Researcher: The site is a stretch of strands and loops where acidic and basic side chains sit among exposed hydrophobic ones, so a binder has to cover greasy surface while accommodating both kinds of charge. The target is [ribosomal protein bS18]-alanine N-acetyltransferase from Actinomycetota.

Target sequence: MLEIRPMTHADLDQVLAIEIDLFPIDTWSEELFLGELAEVSISRDVSVAVLDSQIVGYASFRYVGKQGDVNTVAVAKDQQGKGIGTALMDWLESQAVLRNVREIFLEVRSDNDAAMKMYASRGYERIDIRRNYYGNTIDANIMRKRVANV

Starting minibinder: MKTELEKFGEDFVELIQKYGVKLLDDGPLVFEDKDGRKAYIRQFDSFIYVEVFDEDGNEVSEKEYKN

Here is the predicted structure of the unmutated complex.
């Protein structure tokens, strides 16, 4: 059974293993993840996806007043295609509502068609392109979703 | 009629453009006036995005300026 829950320091080694496997060129450091955790409930909400007691994905949502950012969202390679990414995005967007965020921004590799289609289906639209952002060779699409809040 | 914080945002953008500088932080920069109004400024590759909110959190303006 898939569970989305807050990330804790105990999860860090498993999260780092997934990060290294998925992003060998632009790998987030341990220090970066610790920085995210230090800001939980201040400017971050950070989660892991757990399946059969194993961490299979993670997400970090940054919020600053009315604006939010998907800092990272990732699913272990061998667990992709099972709706885990959707579950993490559902969690992220529920945090945006909780935090009264009106707009969510994210960056996605221009060659990642599956992620771009998923974001588009959730109402994200491309607003800009950052050239050679990933590994100095792959462009990033900058996408934005406007969130209706009360 | 523009509020003072909207004018501030416009002037801030003009300074960025005048000196040809880039904001290297992920942003947004958030400015608050004495009455609790807020301006959010983000720089993307093609434009600078300025959004101003009143003291109750309602959007007053939203503008994009070319870099």
């Amino acid at each position: 059974m898939l569970e989305i829950r807050p990330m804790t320091h105990a999860d860090l080694d498993q999260v780092l293993a997934i990060e290294i496997d998925l992003f060998p060129i632009d790998t987030w450091s341990e220090e970066l993840f610790l920085g995210e955790l230090a800001e939980v409930s201040i400017s971050r909400d950070v989660s892991v996806a757990v399946l059969d007691s194993q961490i299979v994905g993670y997400a970090s949502f940054r919020y600053v007043g009315k604006q939010g950012d998907v800092n990272t969202v990732a699913v272990a390679k061998d667990q992709q295609g099972k709706g885990i990414g959707t579950a993490l995005m559902d969690w992220l967007e529920s945090q945006a509502v909780l935090r009264n965020v009106r707009e969510i921004f994210l960056e996605v590799r221009s060659d990642n068609d599956a992620a771009m289609k998923m974001y588009a289906s959730r109402g994200y639209e491309r607003i800009d392109i950052r050239r050679n952002y990933y590994g100095n060779t792959i462009d990033a699409n900058i996408m934005r979703k406007r969130v209706a809040n009360v | 009629m523009k509020t003072e914080l909207e004018k501030f945002g416009e002037d801030f953008v003009e300074l960025i453009q005048k000196y040809g500088v880039k904001l290297l932080d992920d942003g947004p920069l958030v400015f608050e006036d004495k009455d609790g109004r807020k301006a959010y400024i983000r720089q993307f590759d093609s434009f600078i995005y300025v959004e101003v909110f009143d003291e109750d959190g309602n959007e007053v303006s939203e503008k994009e300026y070319k870099n």

Modeller: All structures and outcomes here are computed, with no experimental measurement behind them. The starting binder, our initial working design, meets the site with its own strands and loops.

Researcher: What comes of changing the binder's G to E at position 27 and D to K at position 45?

Modeller: The mutant is predicted to bind far worse. In the binder's loops, G27 makes a backbone hydrogen bond to target R62, and D45 forms a salt bridge with target R130. Lysine could repel that arginine, but no reliable pose emerges to show it.

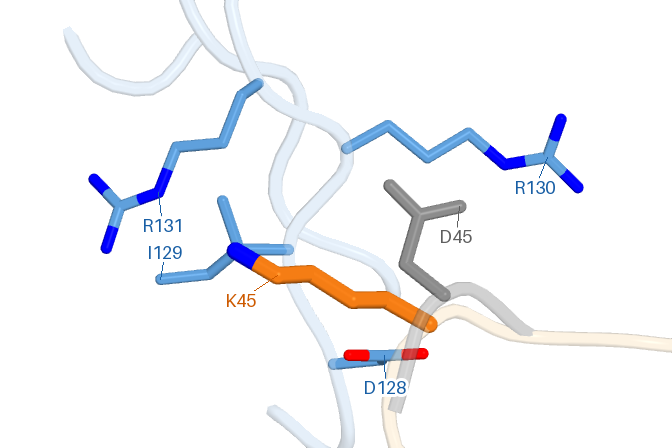
D to K at position 45 beside target D128 and R130, with the old side chain gray, the new one orange and target residues blue. Here and below, any dashes link polar atoms that lie close in one sampled model; only those that persist from model to model count as bonds in the text.

Researcher: And R to L at position 42 with F to N at position 47?

Modeller: The calculation strongly disfavors them. From the binder's second strand, R42 hydrogen-bonds to target Q67 and pairs with D69, while the third strand's F47 rests against target I127. The mutant's placement is uncertain, though leucine cannot make those polar bonds and asparagine offers little hydrophobic surface.

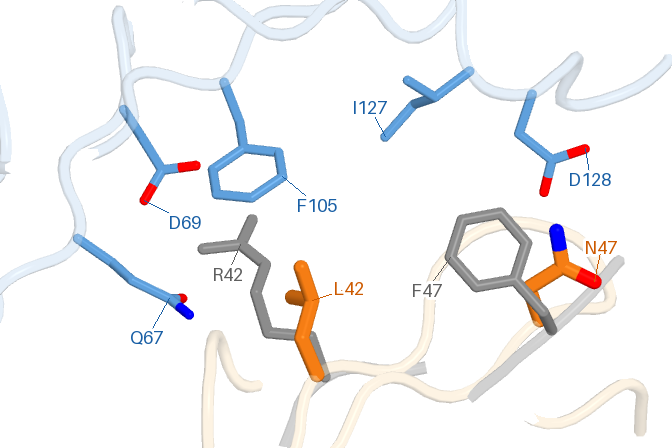
R to L at position 42 and F to N at position 47, laid onto the earlier pose, with target Q67, D69 and I127.

Researcher: How about Y to F at position 40 and S to A at position 46?

Modeller: That is predicted to be very harmful. Binder Y40 hydrogen-bonds to the backbone of target K66, and binder S46 to target D128. Each substitution removes a hydroxyl, suggesting that at least one of these matters, although the new contacts are unresolved.

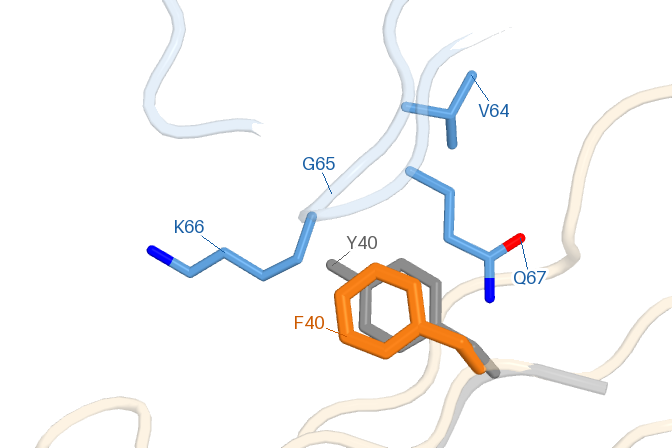
Y to F at position 40, with target V64 through Q67.

Researcher: What about R to E at position 42 with F to G at position 53?

Modeller: Predicted binding is much worse, without a trustworthy pose. Glutamate would face target D69 with the same charge, and glycine removes the ring lying against target K66. Glycine may also loosen the binder's third strand.

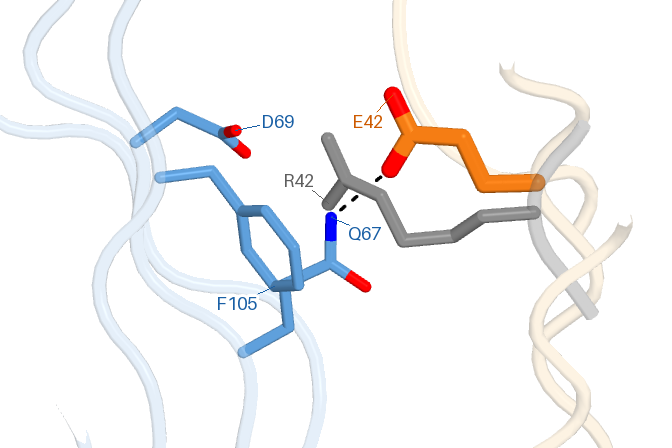
R to E at position 42, with target Q67, D69 and F105.

Researcher: And R to V at position 42 with E to N at position 51?

Modeller: This mutant is heavily disfavored by the calculation. Both original side chains hydrogen-bond to target Q67. Valine suits a strand but has no polar group, and asparagine has less reach than glutamate. Either could explain why no convincing complex appears.

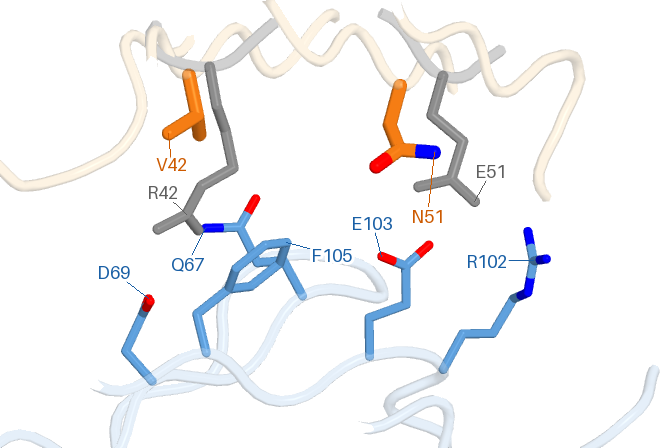
R to V at position 42 and E to N at position 51, with target Q67, D69 and E103.

Researcher: What follows from F to E at position 47 and E to D at position 64?

Modeller: The pair is predicted to be harmful. Binder residue 47 trades packing against target I127 for a backbone hydrogen bond to D128, bringing two acids together. Binder residue 64 loses a marginal touch with target R144. Binder D45 also loses its bonds to target D128 and R130, so the cost may extend along the loop.

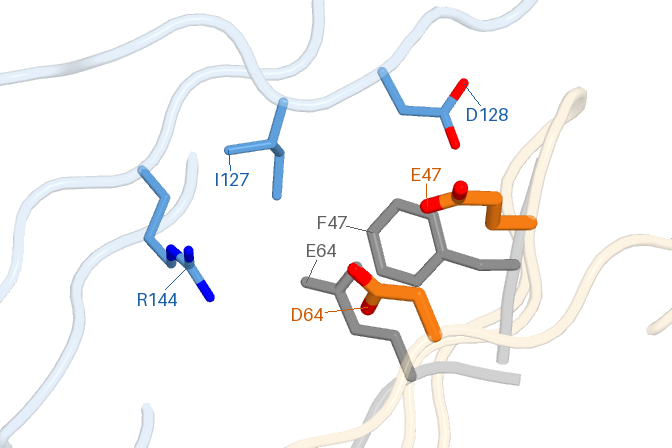
F to E at position 47 and E to D at position 64, with target I127, D128 and R144.

Researcher: How does D to Y at position 45 fare with F to E at position 53?

Modeller: It is predicted to bind worse, in a different pose. Binder residue 45 leaves target R130 to hydrogen-bond with D69 and lie against F105 and I142. Binder E53 has no lasting contact. The new packing apparently cannot repay the losses.

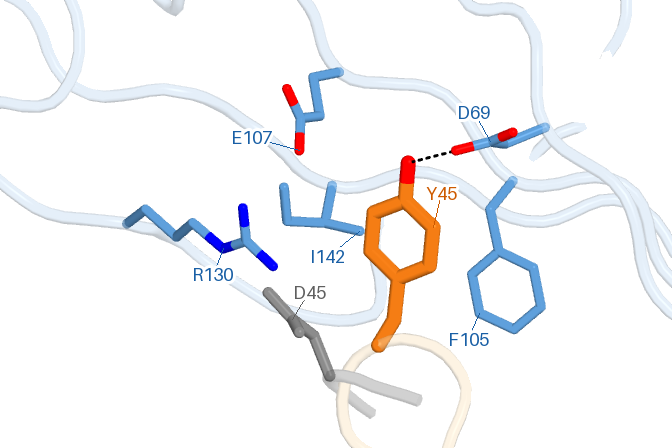
D to Y at position 45, with the old binder laid onto the new pose, near target D69, F105, R130 and I142.

Researcher: And D to N at position 45 with S to H at position 46?

Modeller: The calculation disfavors this sharply and cannot place it reliably. Asparagine lacks the charge that pairs with target R130, while histidine may be too bulky to copy serine's bond to target D128.

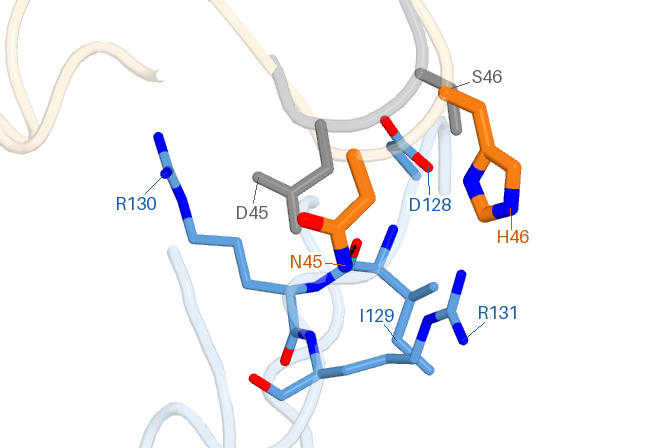
D to N at position 45 and S to H at position 46, with target D128 through R131.

Researcher: What about G to K at position 27 and F to Y at position 53?

Modeller: Together they are predicted to be very harmful. Binder K27 lies against target R62, putting like charges where glycine had a backbone hydrogen bond. Binder Y53 keeps the packing with target K66, but binder E59 loses its salt bridge to target R102. Repulsion is a plausible cause, though it is not isolated.

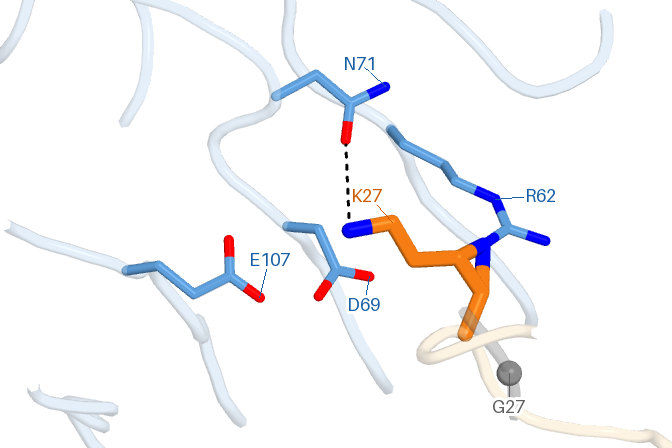
G to K at position 27, with target R62, D69, N71 and E107.

Researcher: And D to A at both positions 26 and 45?

Modeller: The mutant is predicted to bind far worse, and its pose is unclear. Binder D26 has no stable partner, so suspicion falls on removing the acid at 45 that pairs with target R130.

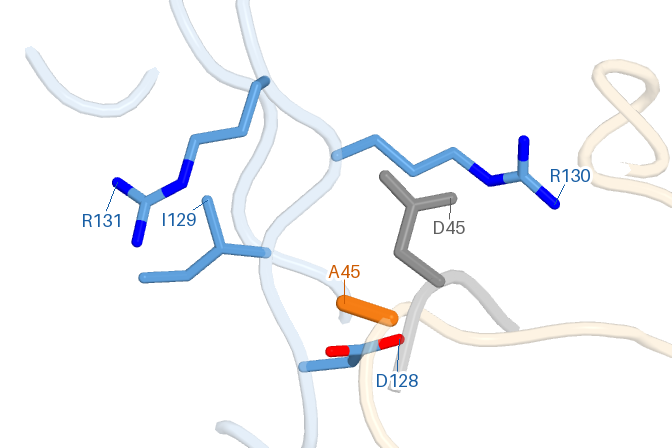
D to A at position 45, with target D128 through R131.

Researcher: What comes of G to M at position 27 and G to D at position 57?

Modeller: They are predicted to be helpful, and both enter the working design. Binder G57 only grazes target K66, whereas aspartate packs against it and forms a salt bridge. Binder M27 gives up the backbone hydrogen bond and just brushes target R62 and D69. The new charge pair seems the likelier reason, but the effects cannot be separated.

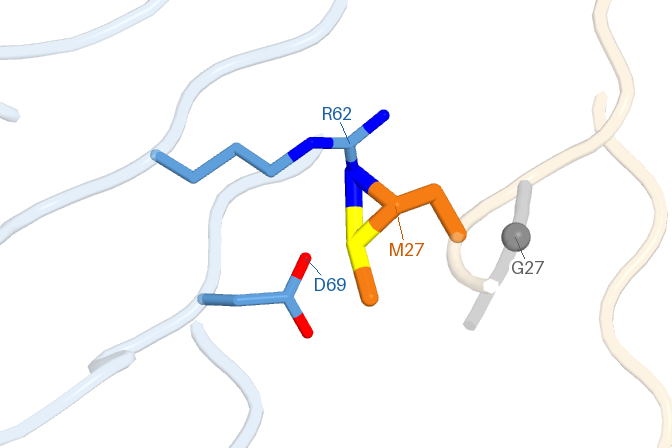
G to M at position 27, with target R62 and D69.

Researcher: How about Y to L at position 49 with E to S at position 62?

Modeller: Against the updated working design, predicted binding is worse. Leucine keeps contact with target F105 but loses tyrosine's packing and hydrogen bond with target E103. On the binder's fourth strand, serine reduces a salt bridge with target R146 to a hydrogen bond. New salt bridges elsewhere seem insufficient to compensate.

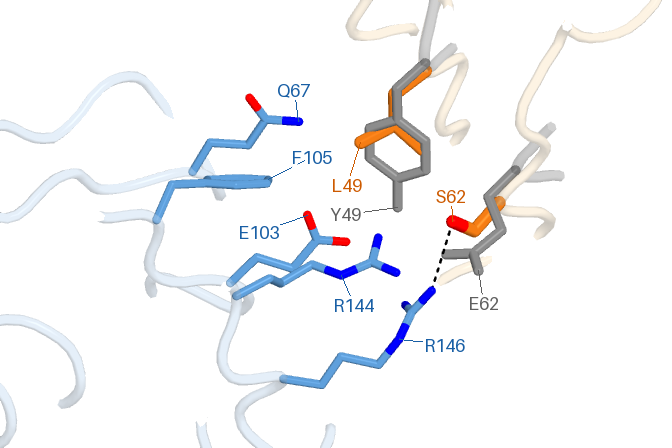
Y to L at position 49 and E to S at position 62, with target E103, F105 and R146.

Researcher: And M to W at position 27 with F to R at position 44?

Modeller: They are strongly disfavored by the calculation, leaving no dependable pose. Binder F44 sits among target F105, I127 and I142, where burying a charge would probably be costly. Tryptophan might also crowd the loop near target R62.

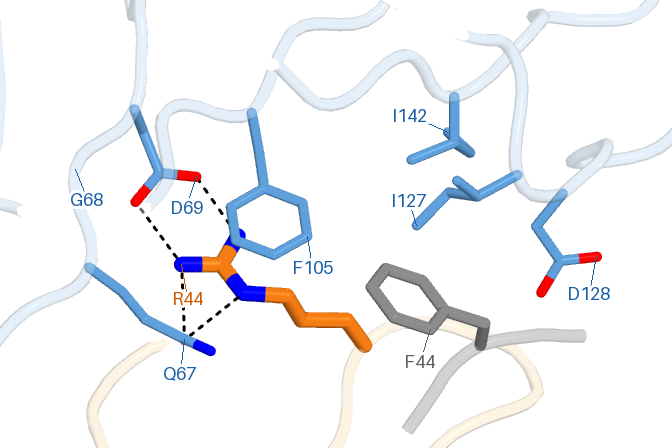
F to R at position 44, with target F105, I127 and I142.

Researcher: What about F to L at position 44 and F to K at position 47?

Modeller: Much worse binding is predicted. Both rings lie against target I127 and D128. Leucine is smaller and lysine is charged, so coverage of that patch probably suffers, though the mutant's contacts remain unknown.

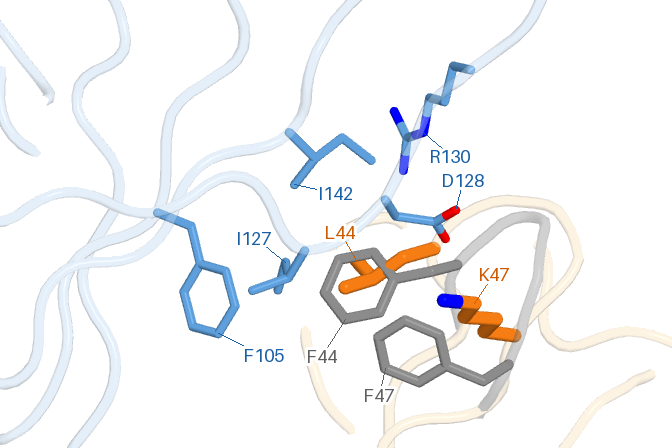
F to L at position 44 and F to K at position 47, with target F105, I127 and D128.

Researcher: And K to E at position 38 with F to Y at position 47?

Modeller: The calculation favors this mutant, which becomes the working design. Binder K38 has no steady partner, but glutamate forms a salt bridge with target K66. Binder residue 47 exchanges its packing for a backbone hydrogen bond to target D128. Elsewhere, binder D26 pairs with target R130, and binder Y49 leaves target E103. Better charge matching may contribute, but neither substitution earns sole credit.

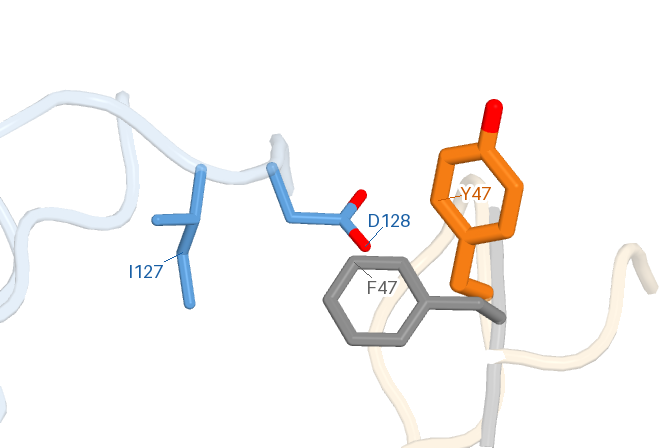
F to Y at position 47, with target I127 and D128.

Researcher: How do L to M at position 5 and F to Y at position 53 fare?

Modeller: The mutant is predicted to bind better, so both carry forward. Residue 5, in the binder's helix, has no lasting target contact either way, and both rings at 53 rest on target K66. Binder M27 gains a backbone hydrogen bond to target R62 but sheds some packing, and binder D26 loses its salt bridge. These contacts do not clearly explain the gain.

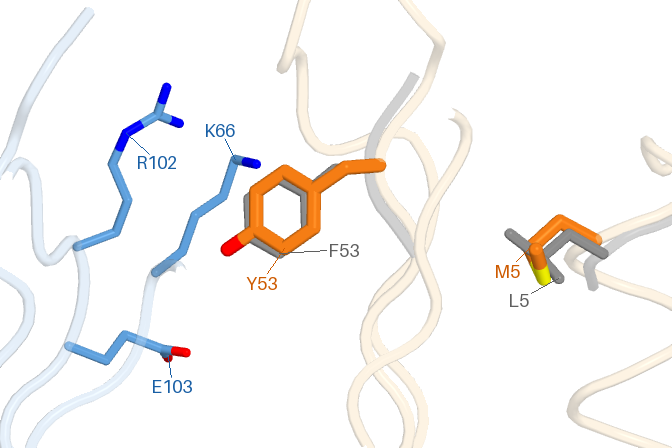
F to Y at position 53 and L to M at position 5, with target K66, R102 and E103.

Researcher: What about Y to T at position 47 and Y to D at position 53?

Modeller: That is predicted to be very harmful. Binder D53 gains salt bridges to target K66 and R102, but binder T47 hardly reaches target D128, and binder D45 loses its backbone pairing with target I129. Added charge pairs apparently cannot replace the two rings and those backbone bonds.

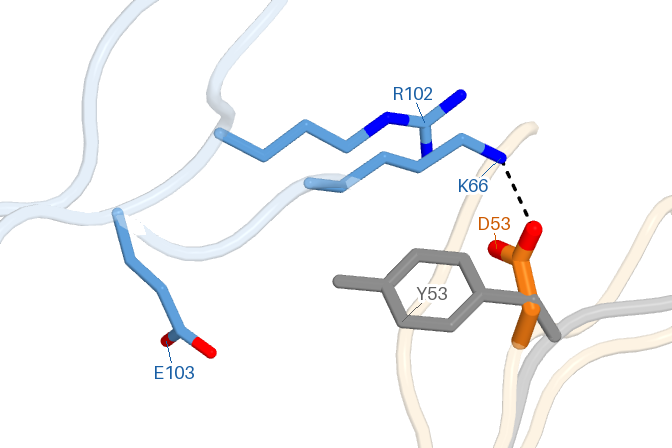
Y to D at position 53, with target K66, R102 and E103.

Researcher: And E to Y at position 38 with R to H at position 42?

Modeller: Predicted binding is far worse, with no credible pose. The original residues form salt bridges to target K66 and D69, respectively. Tyrosine is neutral, and histidine is shorter than arginine and mostly uncharged, so both bridges are probably lost.

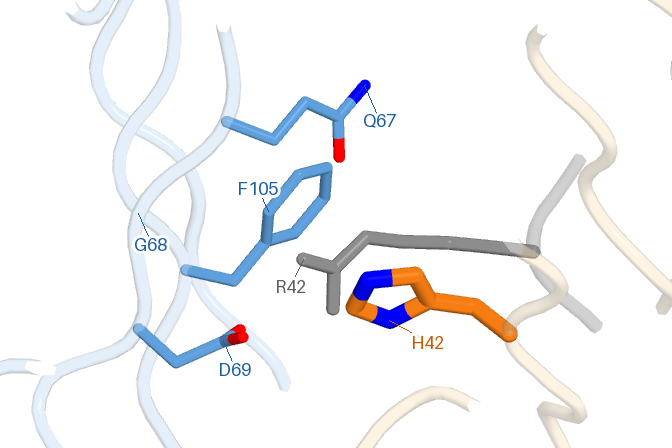
R to H at position 42, with target Q67, D69 and F105.

Researcher: How about P to L at position 28 with Y to W at position 40?

Modeller: The calculation strongly disfavors them. Leucine keeps proline's contacts with target V64 and Q67. Tryptophan packs nearby but lacks the hydrogen bond to target K66. Binder M27 also loses its bond to target R62, and binder D26 approaches the target acids D69 and E107, despite pairing with R130. The extra bulk may be displacing the loop.

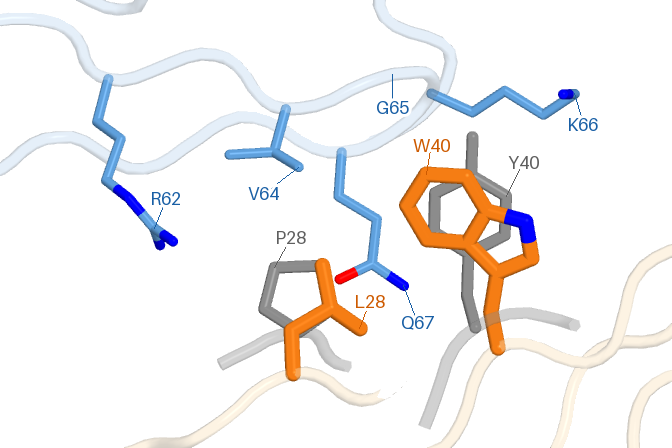
Y to W at position 40 and P to L at position 28, with target R62 and V64 through Q67.

Researcher: Which design comes out best overall?

Modeller: The working design, which is predicted to bind far better than the start. It carries L to M at position 5, G to M at position 27, K to E at position 38, F to Y at positions 47 and 53, and G to D at position 57.

Final sequence: MKTEMEKFGEDFVELIQKYGVKLLDDMPLVFEDKDGREAYIRQFDSYIYVEVYDEDDNEVSEKEYKN

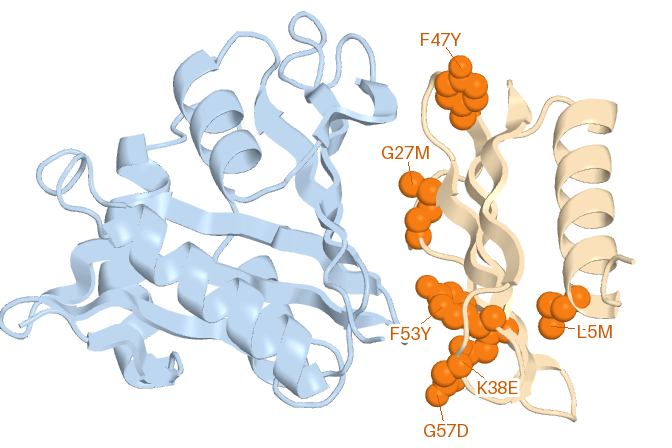
The whole final complex, with the target pale blue, the binder pale orange and side chains that differ from the start as orange spheres.

Researcher: What does this target want from a binder?

Modeller: The predictions favor a central arginine at binder position 42, reaching target Q67, D69 and F105, and phenylalanine at 44, covering target F105 and I142. They favor binder D45, S46 and an aromatic residue at 47, a stretch that hydrogen-bonds along target D128 to R131. Alongside it, binder Y49 meets target I127, and binder E51 and E62 pair with target R144.

Around target K66, the preferred binder has tyrosine at 40 for the backbone hydrogen bond, a ring at 53 for packing, and acids at 38 and 57. Because the substitutions come in pairs, these individual preferences are inferences. The predictions argue against positive charge at 27, 44 or 45, added bulk at 28 and 40 together, replacing R42 or D45, and trading interface rings for small or charged side chains, even when a salt bridge results.